Mutations in a nanobody designed against a Staphylococcus aureus TPR-repeat protein

The target was a TPR-repeat-containing protein from Staphylococcus aureus, a putative component of menaquinone-cytochrome C reductase.

Target sequence: MEDIYKLIDDINLQKLENLDSRVNEAITTDNDDALFILGETLYNFGLMPQGLEVFRVLYHKYPDESELLIYLLKV

Starting nanobody, numbered sequentially along the chain: QVQLVESGGGLVQAGGSLRLSCAASGSIFSNYIVGWYRQAPGKQRELVAAINGRGITIYADSVKGRFTLSRDNAKNTVYLQMNSLKPEDTAVYYCNVFLGGKYWGQGTQVTVSS

Predicted starting complex, target first:
Amino acid sequence: MEDIYKLIDDINLQKLENLDSRVNEAITTDNDDALFILGETLYNFGLMPQGLEVFRVLYHKYPDESELLIYLLKV
Amino acid sequence: QVQLVESGGGLVQAGGSLRLSCAASGSIFSNYIVGWYRQAPGKQRELVAAINGRGITIYADSVKGRFTLSRDNAKNTVYLQMNSLKPEDTAVYYCNVFLGGKYWGQGTQVTVSS
């Protein structure tokens, strides 16, 4: 199980080794607040393919959350 | 340019409470994510809690249910309310704005005695 808190911390510190695989594992989490923070962190650091994947997962879970469209339309 | 000042640390008995503050100066947009980290002697610095500009919070499992993070964007300040403190919470606590690890405060010591 990927530790999503460690992943968020590593991205903030610009430790980006194995980013794709770590994000792909992290999106299986049940912790949607952590997933939202992960997506924002990725987005704010310009890691857009990974950030968009996170927000697609969130939008699938919460299609009524219009704020998620802001991130999905920036492609 | 951002300066961060932590305050509110101290010595407290197990089961007690403390409230930490992180005040930011300079040109910070209220939409930034702010995190609280801690580092105990001989341990790596760890993320304890983080809050985004909308007030969404995350917590490390070790503090969940005991710590509450809140934000006052008008004051550029983030507060960490720490309840039910344990000796294992003893550490220097740092705040950081998520801008590539650049902007850290000086740290505030929290010591929890048994």

Every structure and every effect on binding described here was predicted by computation rather than measured.

The first candidate changed the binder's Phe98 to Val in CDR3 and was predicted to weaken binding greatly. Phe98 had rested against the target's Ile8 and Asn12, whereas the valine variant could not be placed reliably on the target. A short, branched side chain probably could not cover the same surface. The starting design remained the current lead.

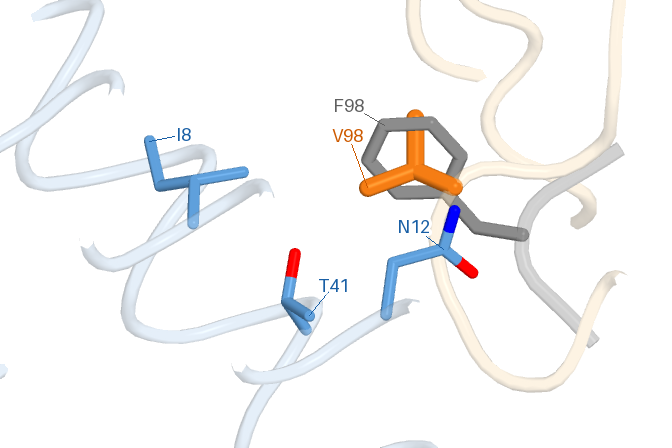
Phe98 to Val, overlaid on the earlier pose, with the old side chain in gray, the new one in orange and target Ile8, Asn12 and Thr41 in blue. Only one of the repeated predictions is pictured each time, with dashes for its possible hydrogen bonds; the description keeps to bonds found in a majority of the models.

Asn52 to Phe, in CDR2, was predicted to be very damaging. Asn52 had touched the target's Ile37 and Glu40 and hydrogen-bonded to the latter. No dependable complex emerged with phenylalanine, which is bulkier and cannot donate that bond.

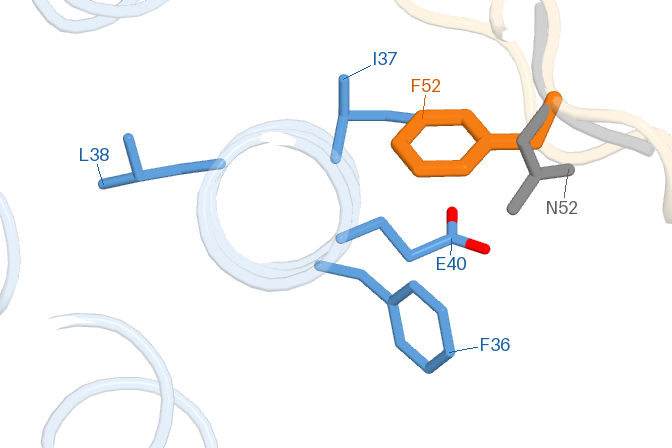
Asn52 to Phe, overlaid on the earlier pose, with target Phe36, Ile37, Leu38 and Glu40.

In CDR1, Ile33 to Tyr was predicted to be severely harmful. Ile33 had lain against the target's Glu40, and the mutation left no convincing binding mode, perhaps because the ring was too large for the space.

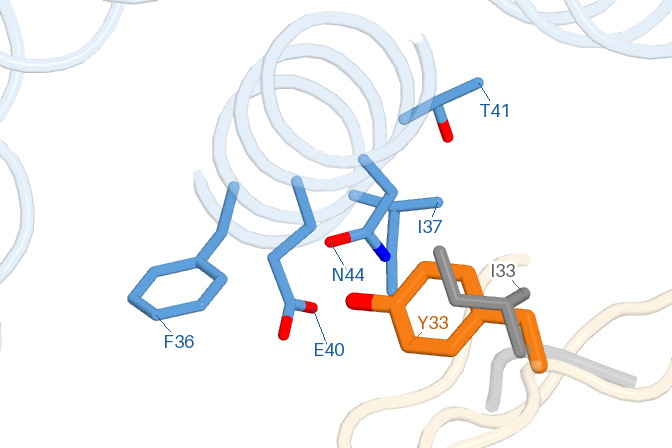
Ile33 to Tyr, overlaid on the earlier pose, with target Ile37, Glu40, Thr41 and Asn44.

Gly100 to Glu, in CDR3, was predicted to strengthen binding, and this candidate became the current lead. Glycine had only grazed the target's Asn12, Gln14 and Phe45, and glutamate stayed in faint contact with Gln14 and Phe45. Elsewhere, contact with the target's Ile37 passed from the binder's Asn52 to Ile33. These small shifts did not explain the gain, although replacing a flexible glycine may have steadied the loop.

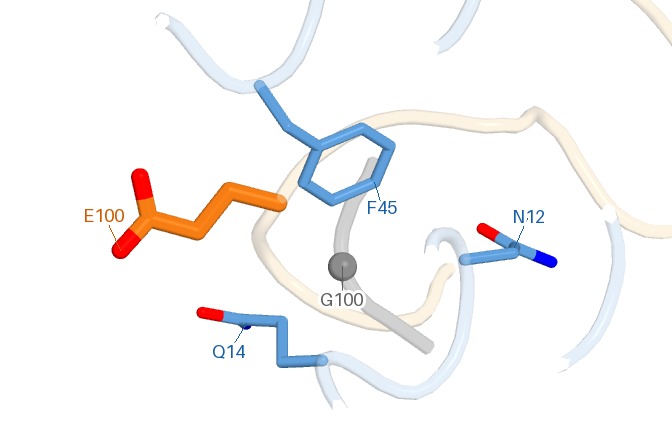
Gly100 to Glu, with target Asn12, Gln14 and Phe45.

Changing Asn96 to Arg in CDR3 was predicted to weaken binding sharply. Asn96 had hydrogen-bonded to the target's Asn12, and with arginine the nanobody's placement became uncertain. The long, charged side chain probably did not fit where a compact amide had.

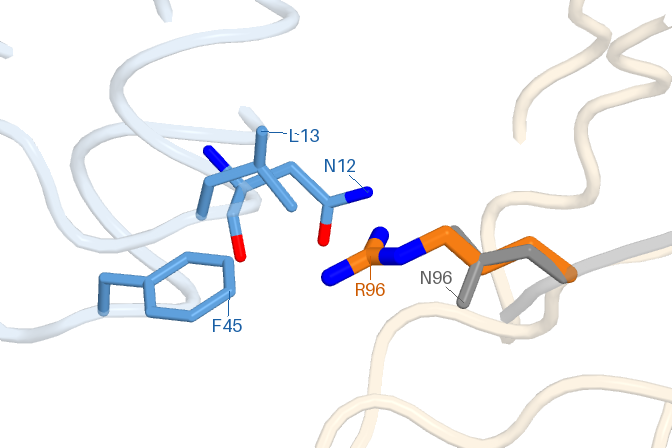
Asn96 to Arg, overlaid on the earlier pose, with target Asn12, Leu13 and Phe45.

The binder mutation Ile33 to Val was predicted to be harmful. In the current lead, Ile33 reached the target's Ile37 and Glu40, but valine, one carbon smaller, kept only Ile37. New contacts from the binder's Tyr32 to target Asn44 and from its Trp104 to target Leu13 did not make up the difference. Together with the tyrosine result, this suggested a narrow size preference at position 33.

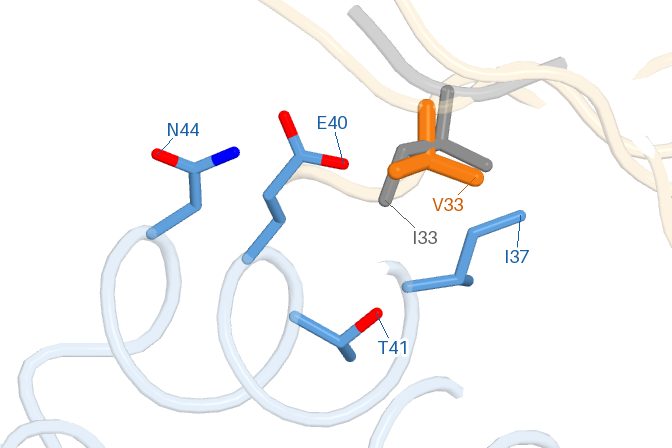
Ile33 to Val, with target Ile37, Glu40, Thr41 and Asn44.

A candidate carrying Phe98 to Tyr was predicted to weaken binding. The ring still met the target's Ile8 and Asn12, and the residue's backbone gained a hydrogen bond to target Asn44. Contact with target Ile37 moved back from the binder's Ile33 to Asn52. The contacts gave no clear reason for the loss, though the added hydroxyl may have been costly to bury.

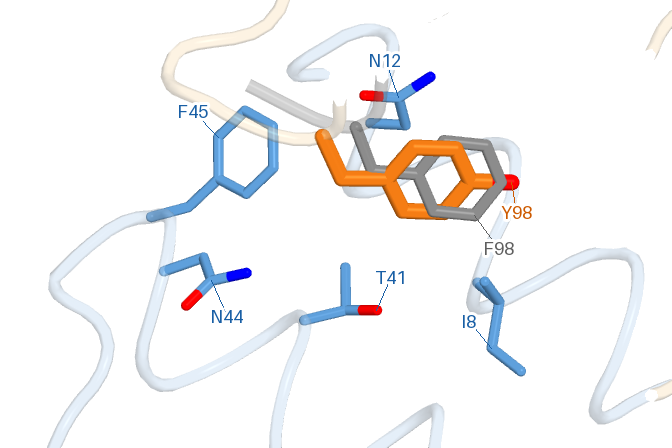
Phe98 to Tyr, with target Ile8, Asn12, Thr41, Asn44 and Phe45.

Asn52 to Lys in the binder was predicted to be highly damaging. Lysine stayed against the target's Glu40 and formed a salt bridge with its Glu67, but the hydrogen bond to Glu40 disappeared, and the binder's Arg54 came away from target Phe36. A complementary charge was apparently no substitute for a short, well-placed hydrogen bond donor.

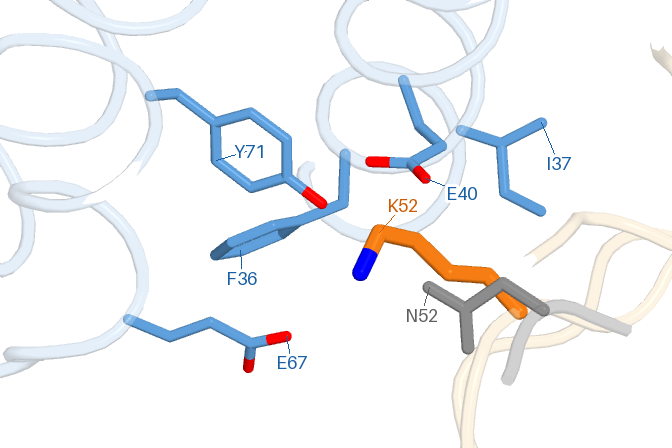
Asn52 to Lys, with target Phe36, Ile37, Glu40 and Glu67.

Leu99 to Ser, in CDR3, was predicted to be advantageous, and it joined Glu100 in the current lead. Leucine had only brushed the target's Asn12 and Phe45, and serine made similarly faint contact with those residues and Asn44. The contacts did not account for the improvement. Possibly a small polar residue suited a position where a hydrophobic one had little target surface to cover.

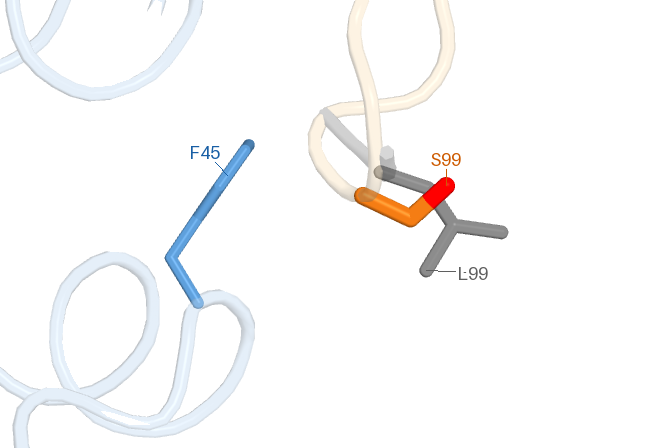
Leu99 to Ser, with target Phe45.

On this background, the binder's Phe98 to Thr was predicted to weaken binding drastically. Phe98 now had a backbone hydrogen bond to the target's Asn44 in addition to its contacts with Ile8 and Asn12. Threonine, which resembles valine in shape, gave no trustworthy arrangement of the complex.

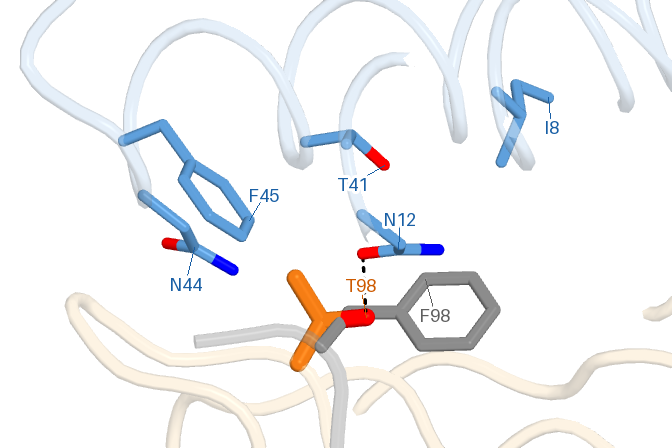
Phe98 to Thr, with target Ile8, Asn12, Thr41, Asn44 and Phe45.

Phe98 to Tyr, repeated in the nanobody carrying Ser99, was predicted to be damaging. Tyrosine preserved the contacts with target Ile8 and Asn12 and the backbone bond to Asn44. With those unchanged, the hydroxyl again seemed a plausible but unproven cause.

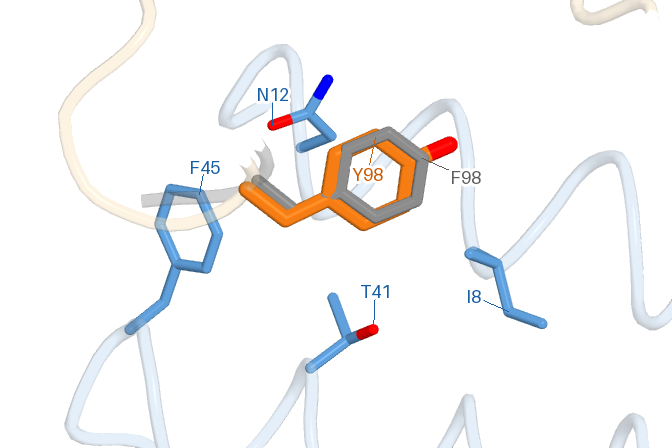
Phe98 to Tyr, with target Ile8, Asn12, Thr41 and Phe45.

Mutating the binder's Phe98 to Leu was predicted to be very harmful. Where phenylalanine had engaged target Ile8, Asn12 and Asn44, leucine yielded no reliable complex. Hydrophobicity alone therefore seemed insufficient, and the ring's reach or flat shape probably mattered.

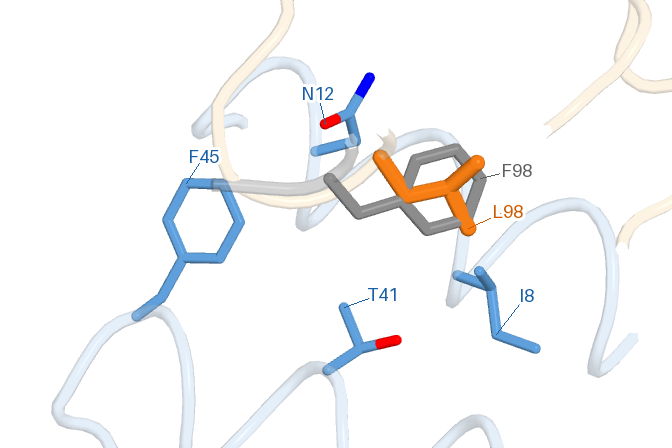
Phe98 to Leu, with target Ile8, Asn12, Thr41 and Phe45.

In CDR2, Ile56 to Pro was predicted to weaken binding greatly. Both residues sat against the target's Asp33, Phe36 and Ile37, so the contacts left the result unexplained. Proline restricts the backbone and lacks an amide hydrogen, which may have strained the loop.

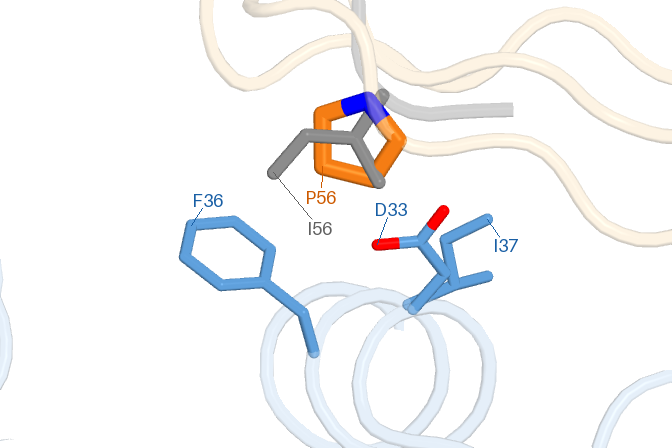
Ile56 to Pro, with target Asp33, Phe36 and Ile37.

Arg54 to Lys, in the same loop, was predicted to be severely damaging. Arginine had lain against the target's Phe36 and Glu67 and formed a salt bridge with the glutamate. Lysine still touched Glu67 but lost both the bridge and Phe36, while the binder's Lys102 gained a hydrogen bond to target Asn12. Arginine's broad, flat guanidinium group probably served this site in a way that lysine's amine could not.

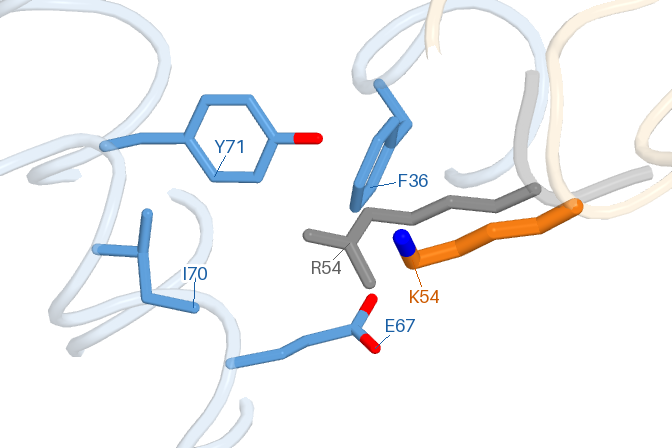
Arg54 to Lys, with target Phe36, Glu67, Ile70 and Tyr71.

Phe98 to Val, now made alongside the binder's Ser99 and Glu100, was predicted to weaken binding steeply. The ring's hold on target Ile8 and Asn12 again gave way to an uncertain placement, so the neighbouring mutations had not made valine acceptable.

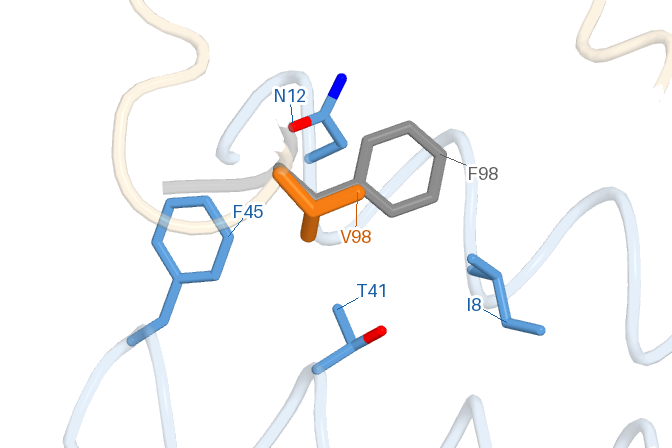
Phe98 to Val, with target Ile8, Asn12, Thr41 and Phe45.

The candidate with Phe98 to Gln was predicted to be harmful. Glutamine left the target's Ile8 and Asn12, hydrogen-bonded to its Thr41 and Asn44, and leaned on Thr41 and Phe45. The binder's Lys102 picked up target Phe45 and a hydrogen bond to the Asn12 backbone, while framework Tyr37 lost its bond to target Asp9. The alternative contacts may explain why glutamine cost less than valine, threonine or leucine.

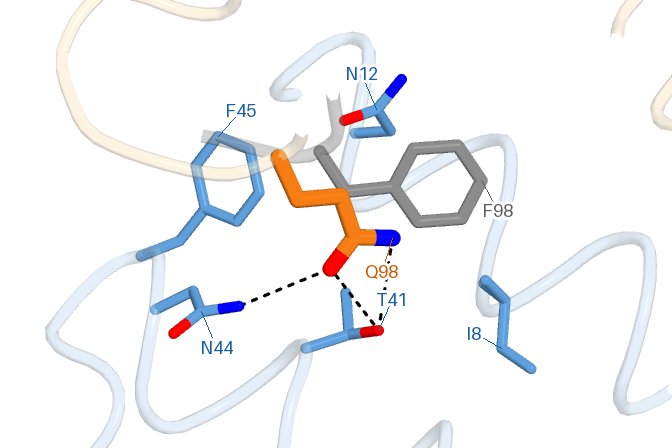
Phe98 to Gln, with target Ile8, Asn12, Thr41, Asn44 and Phe45.

Asn96 to Leu in the binder was predicted to be highly damaging. Leucine is close to asparagine in size but cannot make its hydrogen bond to target Asn12, and no credible binding mode was found. Taken with the arginine result, this suggested a need for both compactness and polarity.

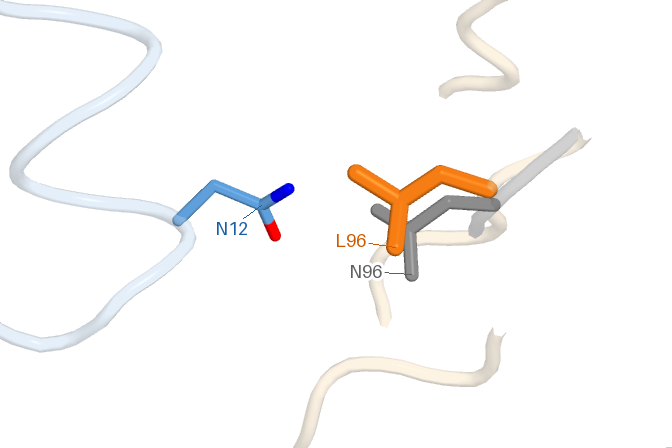
Asn96 to Leu, overlaid on the earlier pose, with target Asn12.

Ile56 to Met, in CDR2, was predicted to be helpful and was carried into the current lead. Methionine kept the contacts with target Asp33, Phe36 and Ile37. In the framework, the backbones of Leu47 and Val48 gained hydrogen bonds to target Tyr5, Leu47 also settled against that residue, and Tyr59 lost its backbone bond to it. The flexible, unbranched side chain may have let the nanobody seat itself more favorably.

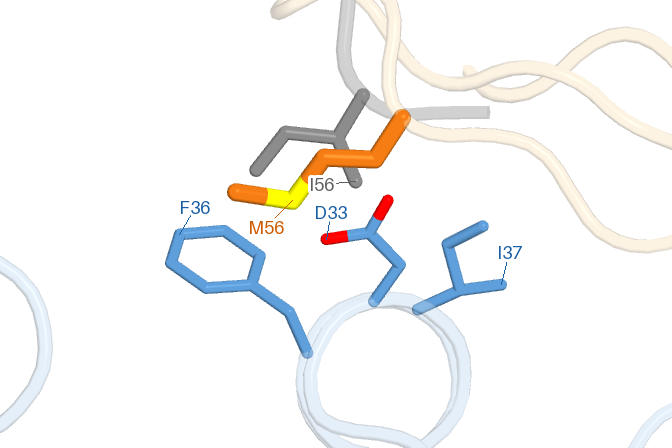
Ile56 to Met, with target Asp33, Phe36 and Ile37.

The best design overall combined Ile56 to Met, Leu99 to Ser and Gly100 to Glu, and was predicted to bind far better than the starting nanobody, with a confidently modelled interface.

Final sequence: QVQLVESGGGLVQAGGSLRLSCAASGSIFSNYIVGWYRQAPGKQRELVAAINGRGMTIYADSVKGRFTLSRDNAKNTVYLQMNSLKPEDTAVYYCNVFSEGKYWGQGTQVTVSS

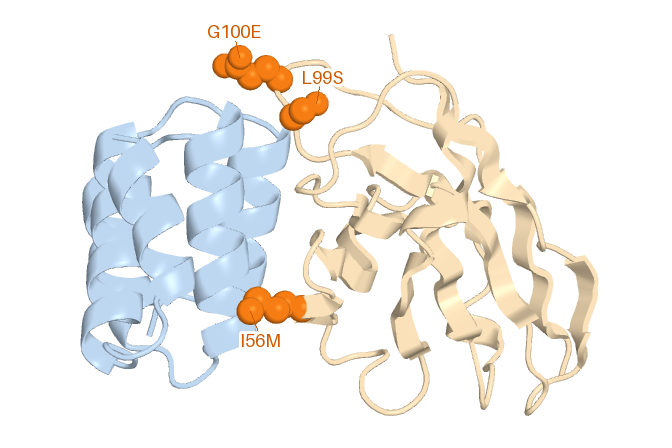
The whole final complex, with the target in pale blue, the binder in pale orange and the side chains of Met56, Ser99 and Glu100 as orange spheres.

Around the target's Ile8, Asp9 and Asn12, the predictions favored a phenylalanine at binder position 98 and a compact amide at 96, supported by hydrogen bonds from framework Tyr37. Along the target's Phe36, Ile37, Glu40 and Glu67, they favored isoleucine at 33, asparagine at 52 to bond with Glu40, arginine at 54 to pair with Glu67, and a flexible hydrophobic methionine at 56. The binder's Leu47, Val48, Ile58 and Ala60 gathered around target Tyr5, although these positions, like Tyr37, were never varied. At the CDR3 margin near target Phe45, polar Ser99 and Glu100 were preferred to leucine and glycine. The predictions argued against a smaller side chain or an added hydroxyl at 98, leucine or arginine at 96, bulky or long residues at 52, a larger or smaller side chain at 33, lysine at 54 and proline at 56.